# Tuning a nanobody against a RelE/ParE family toxin

The target is a type II toxin-antitoxin system RelE/ParE family toxin from an unclassified Sphingomonas.

Target sequence: MRLLWETKARNELRAILDYIGDRNVSAAARMEDAIFGTVEMVLRNPFMYRPGRVRGTREAVAHPNYVIVYKADDDTVTILAVLHARQRYP

Starting nanobody, numbered sequentially: QVQLQESGGGLVQPGGSLRLSCAASGDVGRIFSVGWYRQSPGKQRELVATIYRGGVTSHVYSVKGRFTISRENAKNAWYLQMNSLKPEDTGVYYCHALTRDLLESWGQGTQVTVSS

In silico complex, binder last:
Amino acid sequence: MRLLWETKARNELRAILDYIGDRNVSAAARMEDAIFGTVEMVLRNPFMYRPGRVRGTREAVAHPNYVIVYKADDDTVTILAVLHARQRYP
Amino acid sequence: QVQLQESGGGLVQPGGSLRLSCAASGDVGRIFSVGWYRQSPGKQRELVATIYRGGVTSHVYSVKGRFTISRENAKNAWYLQMNSLKPEDTGVYYCHALTRDLLESWGQGTQVTVSS
Repeated sequence: MRLLWETKARNELRAILDYIGDRNVSAAARMEDAIFGTVEMVLRNPFMYRPGRVRGTREAVAHPNYVIVYKADDDTVTILAVLHARQRYP
Repeated sequence: QVQLQESGGGLVQPGGSLRLSCAASGDVGRIFSVGWYRQSPGKQRELVATIYRGGVTSHVYSVKGRFTISRENAKNAWYLQMNSLKPEDTGVYYCHALTRDLLESWGQGTQVTVSS
């Protein structure tokens, strides 16, 4: 599976990790591992996760507080957003 | 930062094989994925294959069954084994790394020429 990150998702990931890291570097490292570990699981099984709120998308819970929104086709996974679990979207 | 150095390119006859190598230095522990791209004369750089930290690989259709991406963790090195080479595989091959902070690094490229 090819992996793409939309600009919005890249910015959201940076903002999340910077916020946590300003307070606790070890917590930011653990969150980074959780998020990228979840991305790897999505690459292995792109269709096992629940549908997202937008048609054609899926959600993978990376951490109780953070959700990855993505879409997948036959050969590509695109990360659309990295959101706090209470954050409204679209 | 991650620095990448490619090697293993050269001239080979149609049907032949080459193995490209990509050696990484710097912040190598943060690498999430390594990919090989190629650029033929007059064309845009295109993805060939990717390998992710967890071992998942992906190959574009035109090289499936002929090319294999792999890695050797002990050496911080990645390889592209290229078999059954065709003239259309000619181009400059680049190693690309994505780190977990989503920064990208590129090597300088290695020339692959498939010609009789």

All structures and outcomes here are computed predictions, so experiments might show something different.

## Design 1

Q: Suppose S58→D were present in CDR2. Would this nanobody become a poorer binder?

A: No, it is predicted to be about as good. Aspartate keeps serine's contact with target M1 and adds a hydrogen bond to its backbone, without evident benefit. The starting nanobody remains the reference, the best design so far.

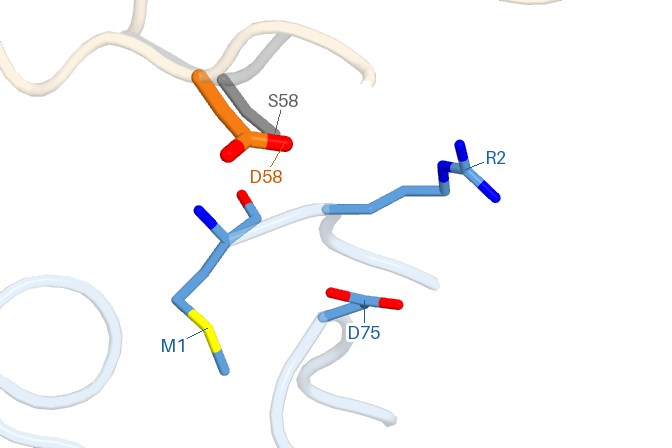
S58→D near target M1, R2 and D75, with the old side chain gray, the new orange and target residues blue. In every panel, a dashed line is a polar contact in that particular model; some don't hold up in repeat predictions, and the text doesn't count them.

## Design 2

Q: Do F32→L in CDR1 and R100→K in CDR3 push affinity up or down?

A: Far down, in the prediction. In the reference, F32 rests against target L3, V39 and F36, while R100 touches target E32 and F36 and forms a salt bridge with D33. The variant cannot be placed reliably, so its contacts are unknown. The pair is dropped.

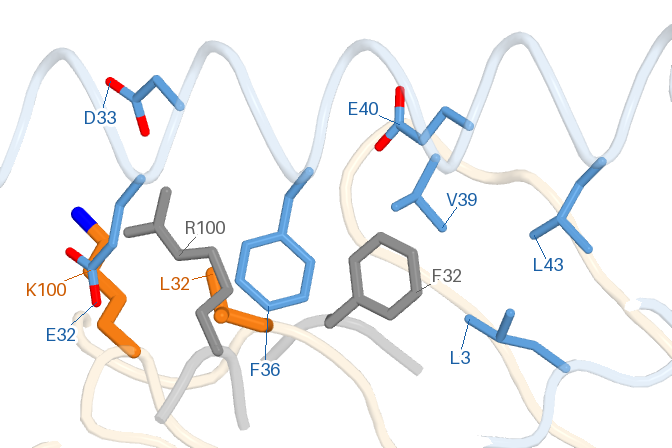
F32→L and R100→K near target L3, D33 and F36.

## Design 3

Q: Will the target be bound less tightly after R30→H in CDR1 and E104→I in CDR3?

A: Yes, much less tightly, as modelled, with no dependable pose. Histidine, shorter and mostly neutral, may lose R30's salt bridge to target E32. E104 only grazes target R10, but its swap could also contribute. The reference stands.

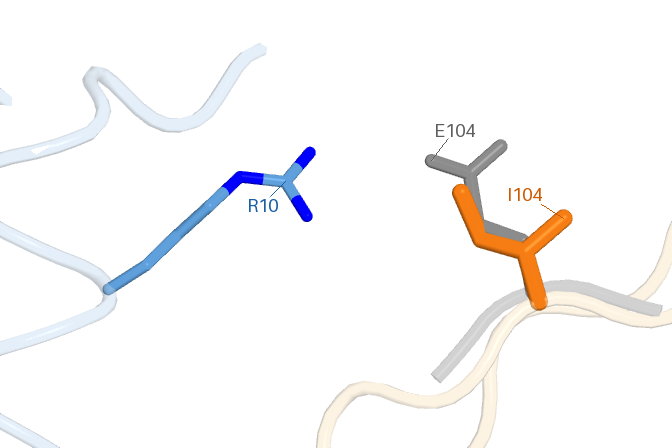
E104→I near target R10, overlaid on the reference pose.

## Design 4

Q: Suppose F32→Y in CDR1 and Y52→R in CDR2 were introduced. What would happen to binding?

A: It is predicted to weaken greatly, leaving the pose uncertain. Binder Y52 lies against target L3 and L43 and hydrogen-bonds to the backbone of M1 and L3. A charge there, or an added hydroxyl on binder F32, may suit these greasy surroundings poorly. Neither swap is kept.

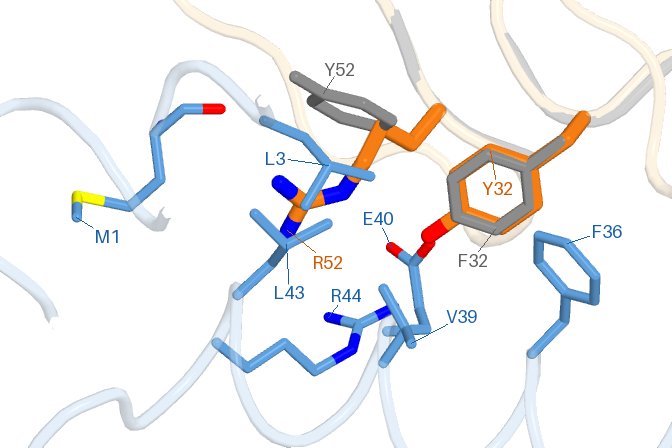
F32→Y and Y52→R near target L3, F36 and L43, overlaid on the reference pose.

## Design 5

Q: Suppose R53→S in CDR2 and R100→E in CDR3 were present. Would this be a poorer binder?

A: Yes, far poorer by prediction, with no settled placement. R53 only brushes target D33 and E40, whereas R100 pairs with D33. Removing two positive charges and adding a negative one plausibly causes repulsion from this acidic patch. Both swaps are discarded.

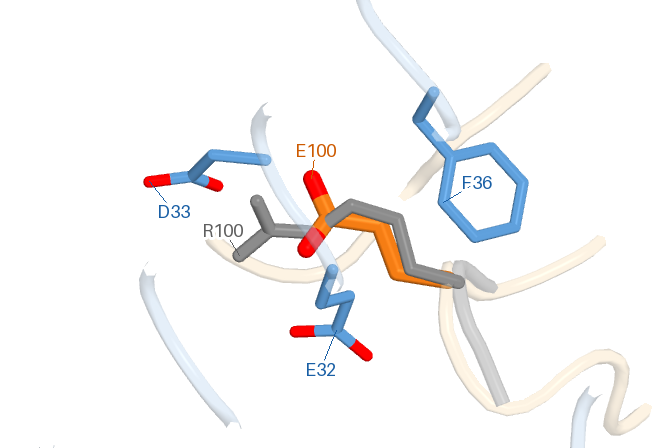
R100→E near target E32, D33 and F36, overlaid on the reference pose.

## Design 6

Q: In your opinion, do F32→P and Y52→L push affinity up or down?

A: Predicted affinity goes sharply down, and no trustworthy pose emerges. The binder loses two aromatic rings that meet target L3, along with Y52's hydrogen-bonding hydroxyl. Proline may also distort CDR1. The reference is unchanged.

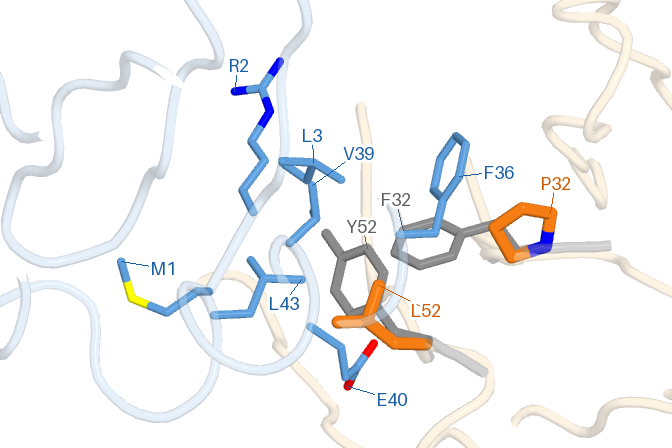
F32→P and Y52→L near target M1, L3 and F36, overlaid on the reference pose.

## Design 7

Q: Will the target be bound less tightly after R100→K alone?

A: No, far more tightly, the prediction says, and this becomes the reference. Lysine keeps arginine's contacts with target E32 and F36 and its salt bridge to D33. Elsewhere, binder Y52 now touches target E40, and the backbones of binder G55 and V56 hydrogen-bond to it, so the gain may come from CDR2 settling differently. This also points to F32→L as the liability in design 2.

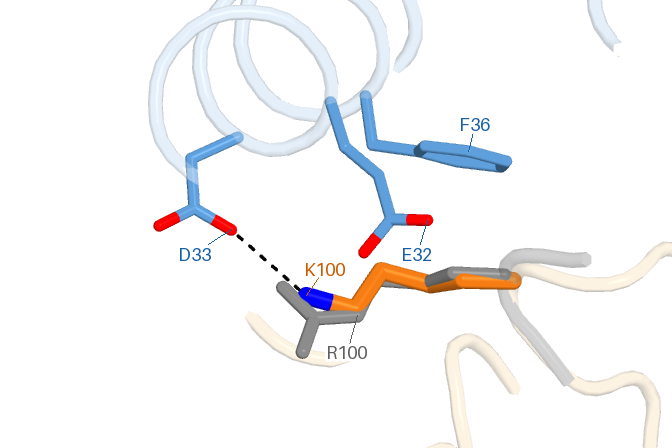
R100→K near target E32, D33 and F36.

## Design 8

Q: Suppose S58→R were introduced into CDR2. What would happen to binding?

A: It is expected to weaken. In the new reference, S58 both touches target M1 and hydrogen-bonds to its backbone. The long arginine keeps the contact but loses the bond, which may explain the drop. Serine stays.

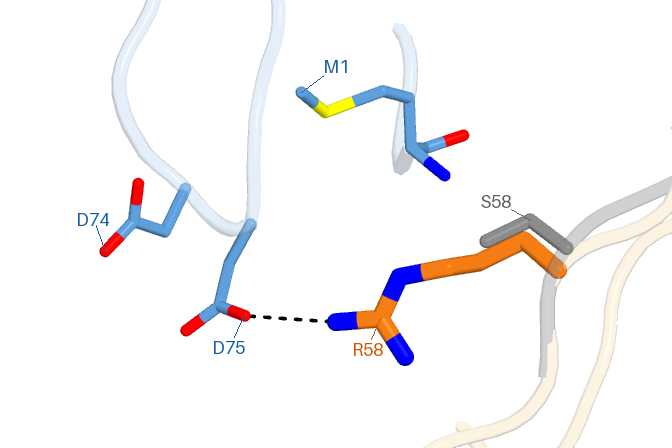
S58→R near target M1, D74 and D75.

## Design 9

Q: Suppose S58→D were present, this time alongside K100. Would the nanobody become a poorer binder?

A: Yes, a poorer one, as computed. Aspartate keeps the hydrogen bond to target M1 but no longer nestles against it. In design 1 it does both, suggesting that its effect depends on how CDR2 sits. The swap is dropped.

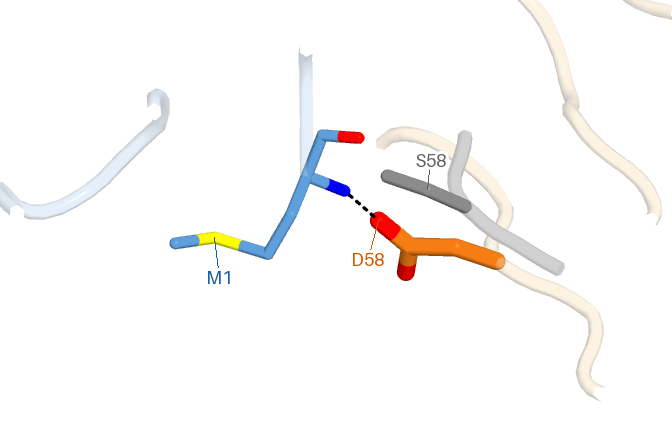
S58→D beside target M1.

## Design 10

Q: Do Y52→S in CDR2 and L102→F in CDR3 push affinity up or down?

A: Up, by prediction, and both enter the reference. S52 trades tyrosine's contacts with target M1, L3, E40 and L43 for a hydrogen bond to E40. F102 keeps leucine's packing against target W5, R10 and L13, but loses the F36 contact and a backbone hydrogen bond to R10.

Nearby, backbone bonding to target E40 passes from binder G55 and V56 to R53. Binder F32 exchanges target V39 for W5, and binder V56 reaches target M1. Serine's new bond or phenylalanine's broader surface could be responsible, but neither is tested alone.

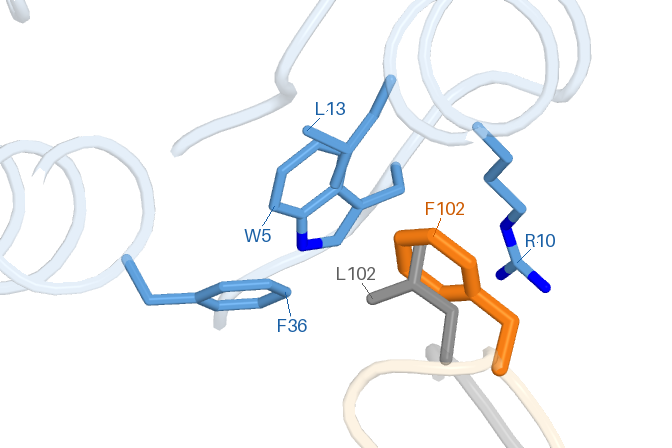
L102→F near target W5, R10, L13 and F36.

## Design 11

Q: Will the target be bound less tightly after L98→V and K100→R in CDR3?

A: No, more tightly, as modelled, and both are carried forward. Neither residue at binder position 98 steadily touches the target. Arginine retains lysine's contacts and adds a salt bridge to target E32. Its broad charged tip may help by spanning E32 and D33, though V98 could act indirectly.

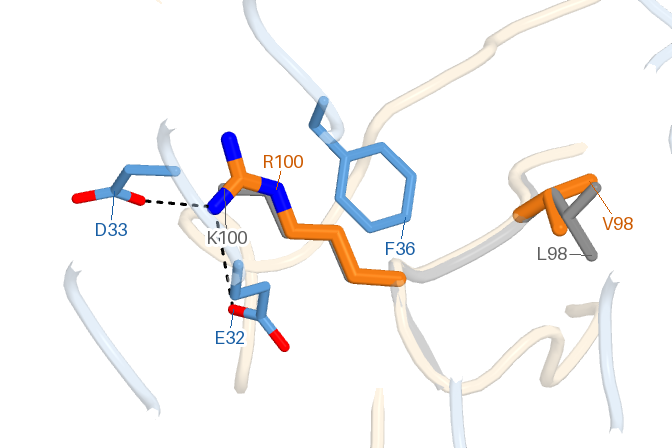
L98→V and K100→R, with target E32, D33 and F36.

## Design 12

Q: Suppose R30→Y and F32→I were introduced into CDR1. What would happen to binding?

A: Predicted binding would fall steeply, with no clear pose. Tyrosine cannot reproduce R30's salt bridge to target E32, and branched isoleucine may fit target L3, W5 and F36 less well than a flat ring. The reference holds.

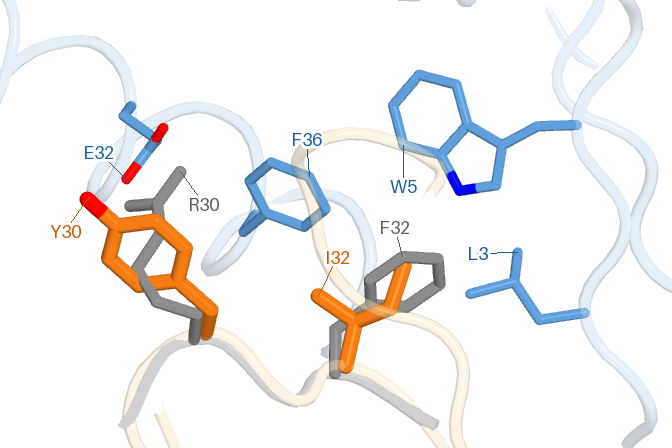
R30→Y and F32→I near target L3, W5, E32 and F36, overlaid on the reference pose.

## Design 13

Q: Suppose R100→G were present. Would this be a poorer binder?

A: Yes, a far poorer one is predicted, and its placement is unresolved. Glycine removes the side chain that leans on target F36 and pairs with E32 and D33, and it may also loosen CDR3. Arginine stays.

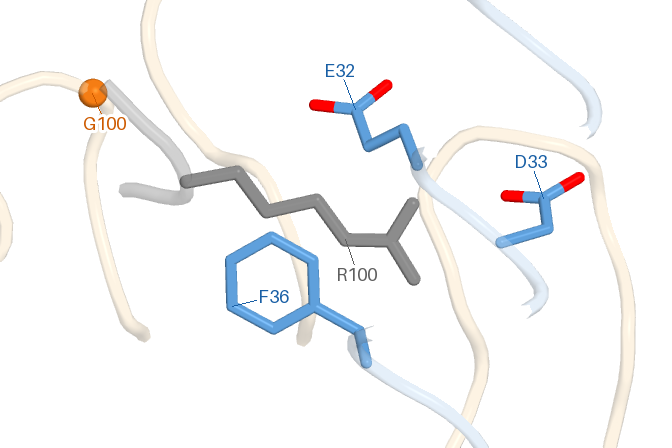
R100→G near target E32, D33 and F36.

## Design 14

Q: Would you say R100→L and F102→L push affinity up or down?

A: Far down, as computed, without a reliable pose. CDR3 loses both the charge facing target E32 and D33 and the ring against target W5, R10 and L13. Either loss could matter, and neither swap is kept.

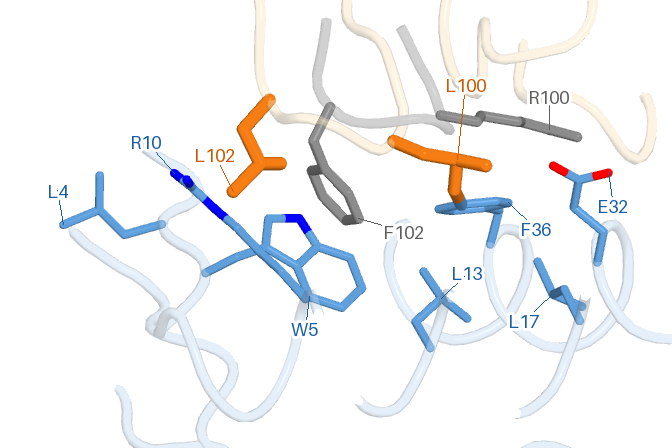
R100→L and F102→L near target W5, L13, E32 and F36.

## Design 15

Q: Will the target be bound less tightly after F102→I alone?

A: Yes, much less tightly, by prediction. The new contacts are uncertain, but isoleucine, smaller and branched near the backbone, may cover target W5, R10 and L13 poorly. Phenylalanine stays.

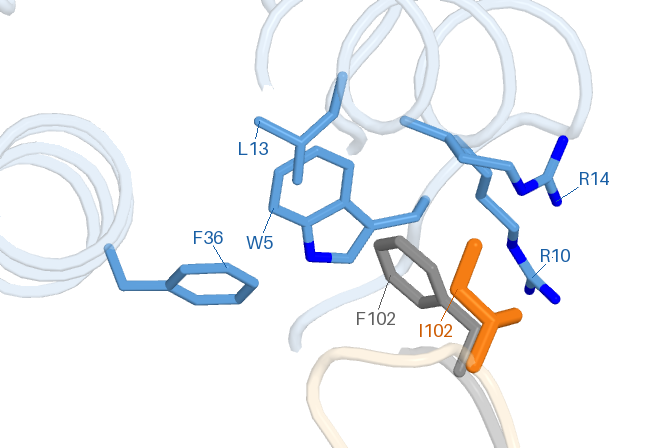
F102→I near target W5, R10 and L13, overlaid on the reference pose.

## Design 16

Q: Suppose G54→L were introduced into CDR2. What would happen to binding?

A: It is predicted to weaken greatly. Leucine presses against target E40, and its backbone bonds to target R44 instead of E40. Binder L47 loses target R2, while binder V56 and T57 lose M1. The added bulk seems to displace the loop, and glycine stays.

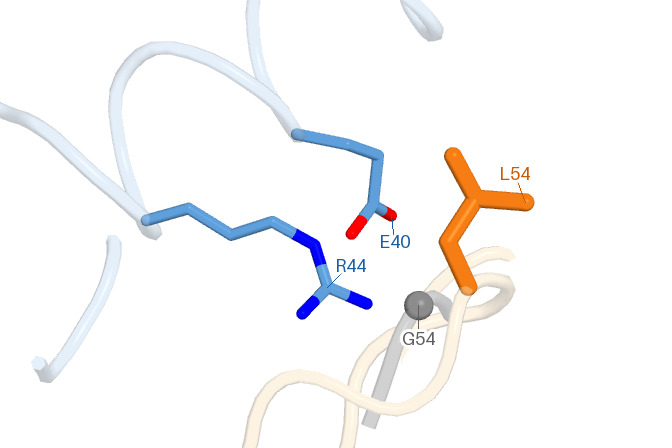
G54→L near target E40 and R44.

## Design 17

Q: Suppose S58→Y in CDR2 and F102→L in CDR3 were present. Would the nanobody become a poorer binder?

A: Yes, far poorer, as modelled, with no convincing pose. Tyrosine may crowd target M1 and R2, where serine fits, and leucine offers less surface to target W5, R10 and L13. Their effects cannot be separated, and both are dropped.

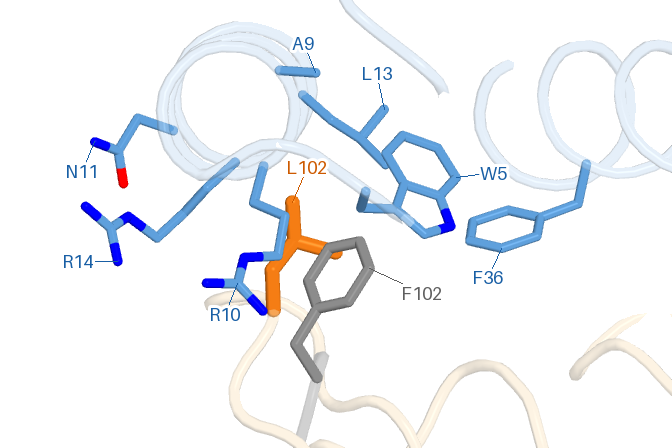
F102→L near target W5, R10 and L13.

## Design 18

Q: Do S52→K and S58→F in CDR2 push affinity up or down?

A: Steeply down, the prediction says, and the pose is in doubt. Lysine might pair with target E40, serine's hydrogen-bond partner, but two large side chains may crowd the loop there and beside target M1 and R2. The reference stands.

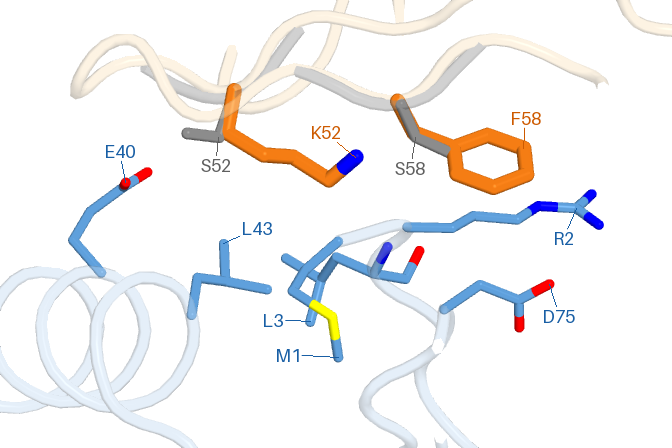
S52→K and S58→F near target M1, R2 and E40, overlaid on the reference pose.

## What this target wants from a binder

The best overall is design 11, which differs from the start by Y52→S, L98→V and L102→F and is predicted to bind far better.

Final sequence: QVQLQESGGGLVQPGGSLRLSCAASGDVGRIFSVGWYRQSPGKQRELVATISRGGVTSHVYSVKGRFTISRENAKNAWYLQMNSLKPEDTGVYYCHAVTRDFLESWGQGTQVTVSS

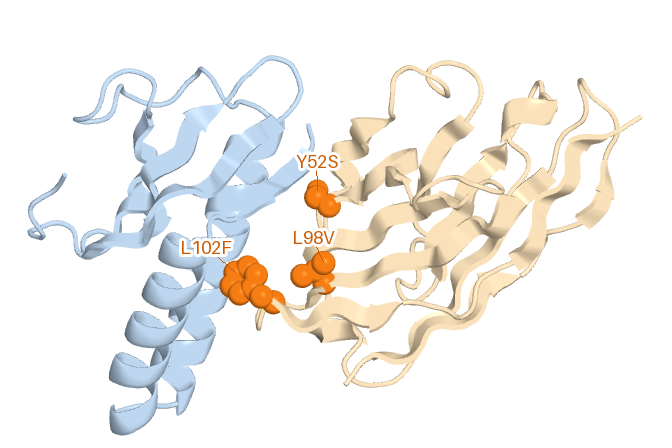
The final complex, with the target pale blue, the binder pale orange and changed side chains as orange spheres.

The predictions favor positive charge facing target E32 and D33, supplied by binder R30 and by arginine or lysine at position 100, depending on the surrounding sequence. For the hydrophobic surface, they favor binder F32 against target L3, W5 and F36, and binder F102 against target W5, R10 and L13.

In CDR2 they favor small residues: serine at 52 (tested only with F102), glycine at 54 and serine at 58. Binder S52 and the backbones of R53 and G54 then hydrogen-bond to target E40. Binder V56 meets target M1, L43 and R44, while binder T57, S58 and framework L47 hold the target's first two residues.

The predictions argue against bulk at binder position 54, charge at 58, glycine at 100 and isoleucine at 102. Less directly, from paired swaps, they also discourage replacing R30 or F32, or putting an acidic or greasy residue at 100.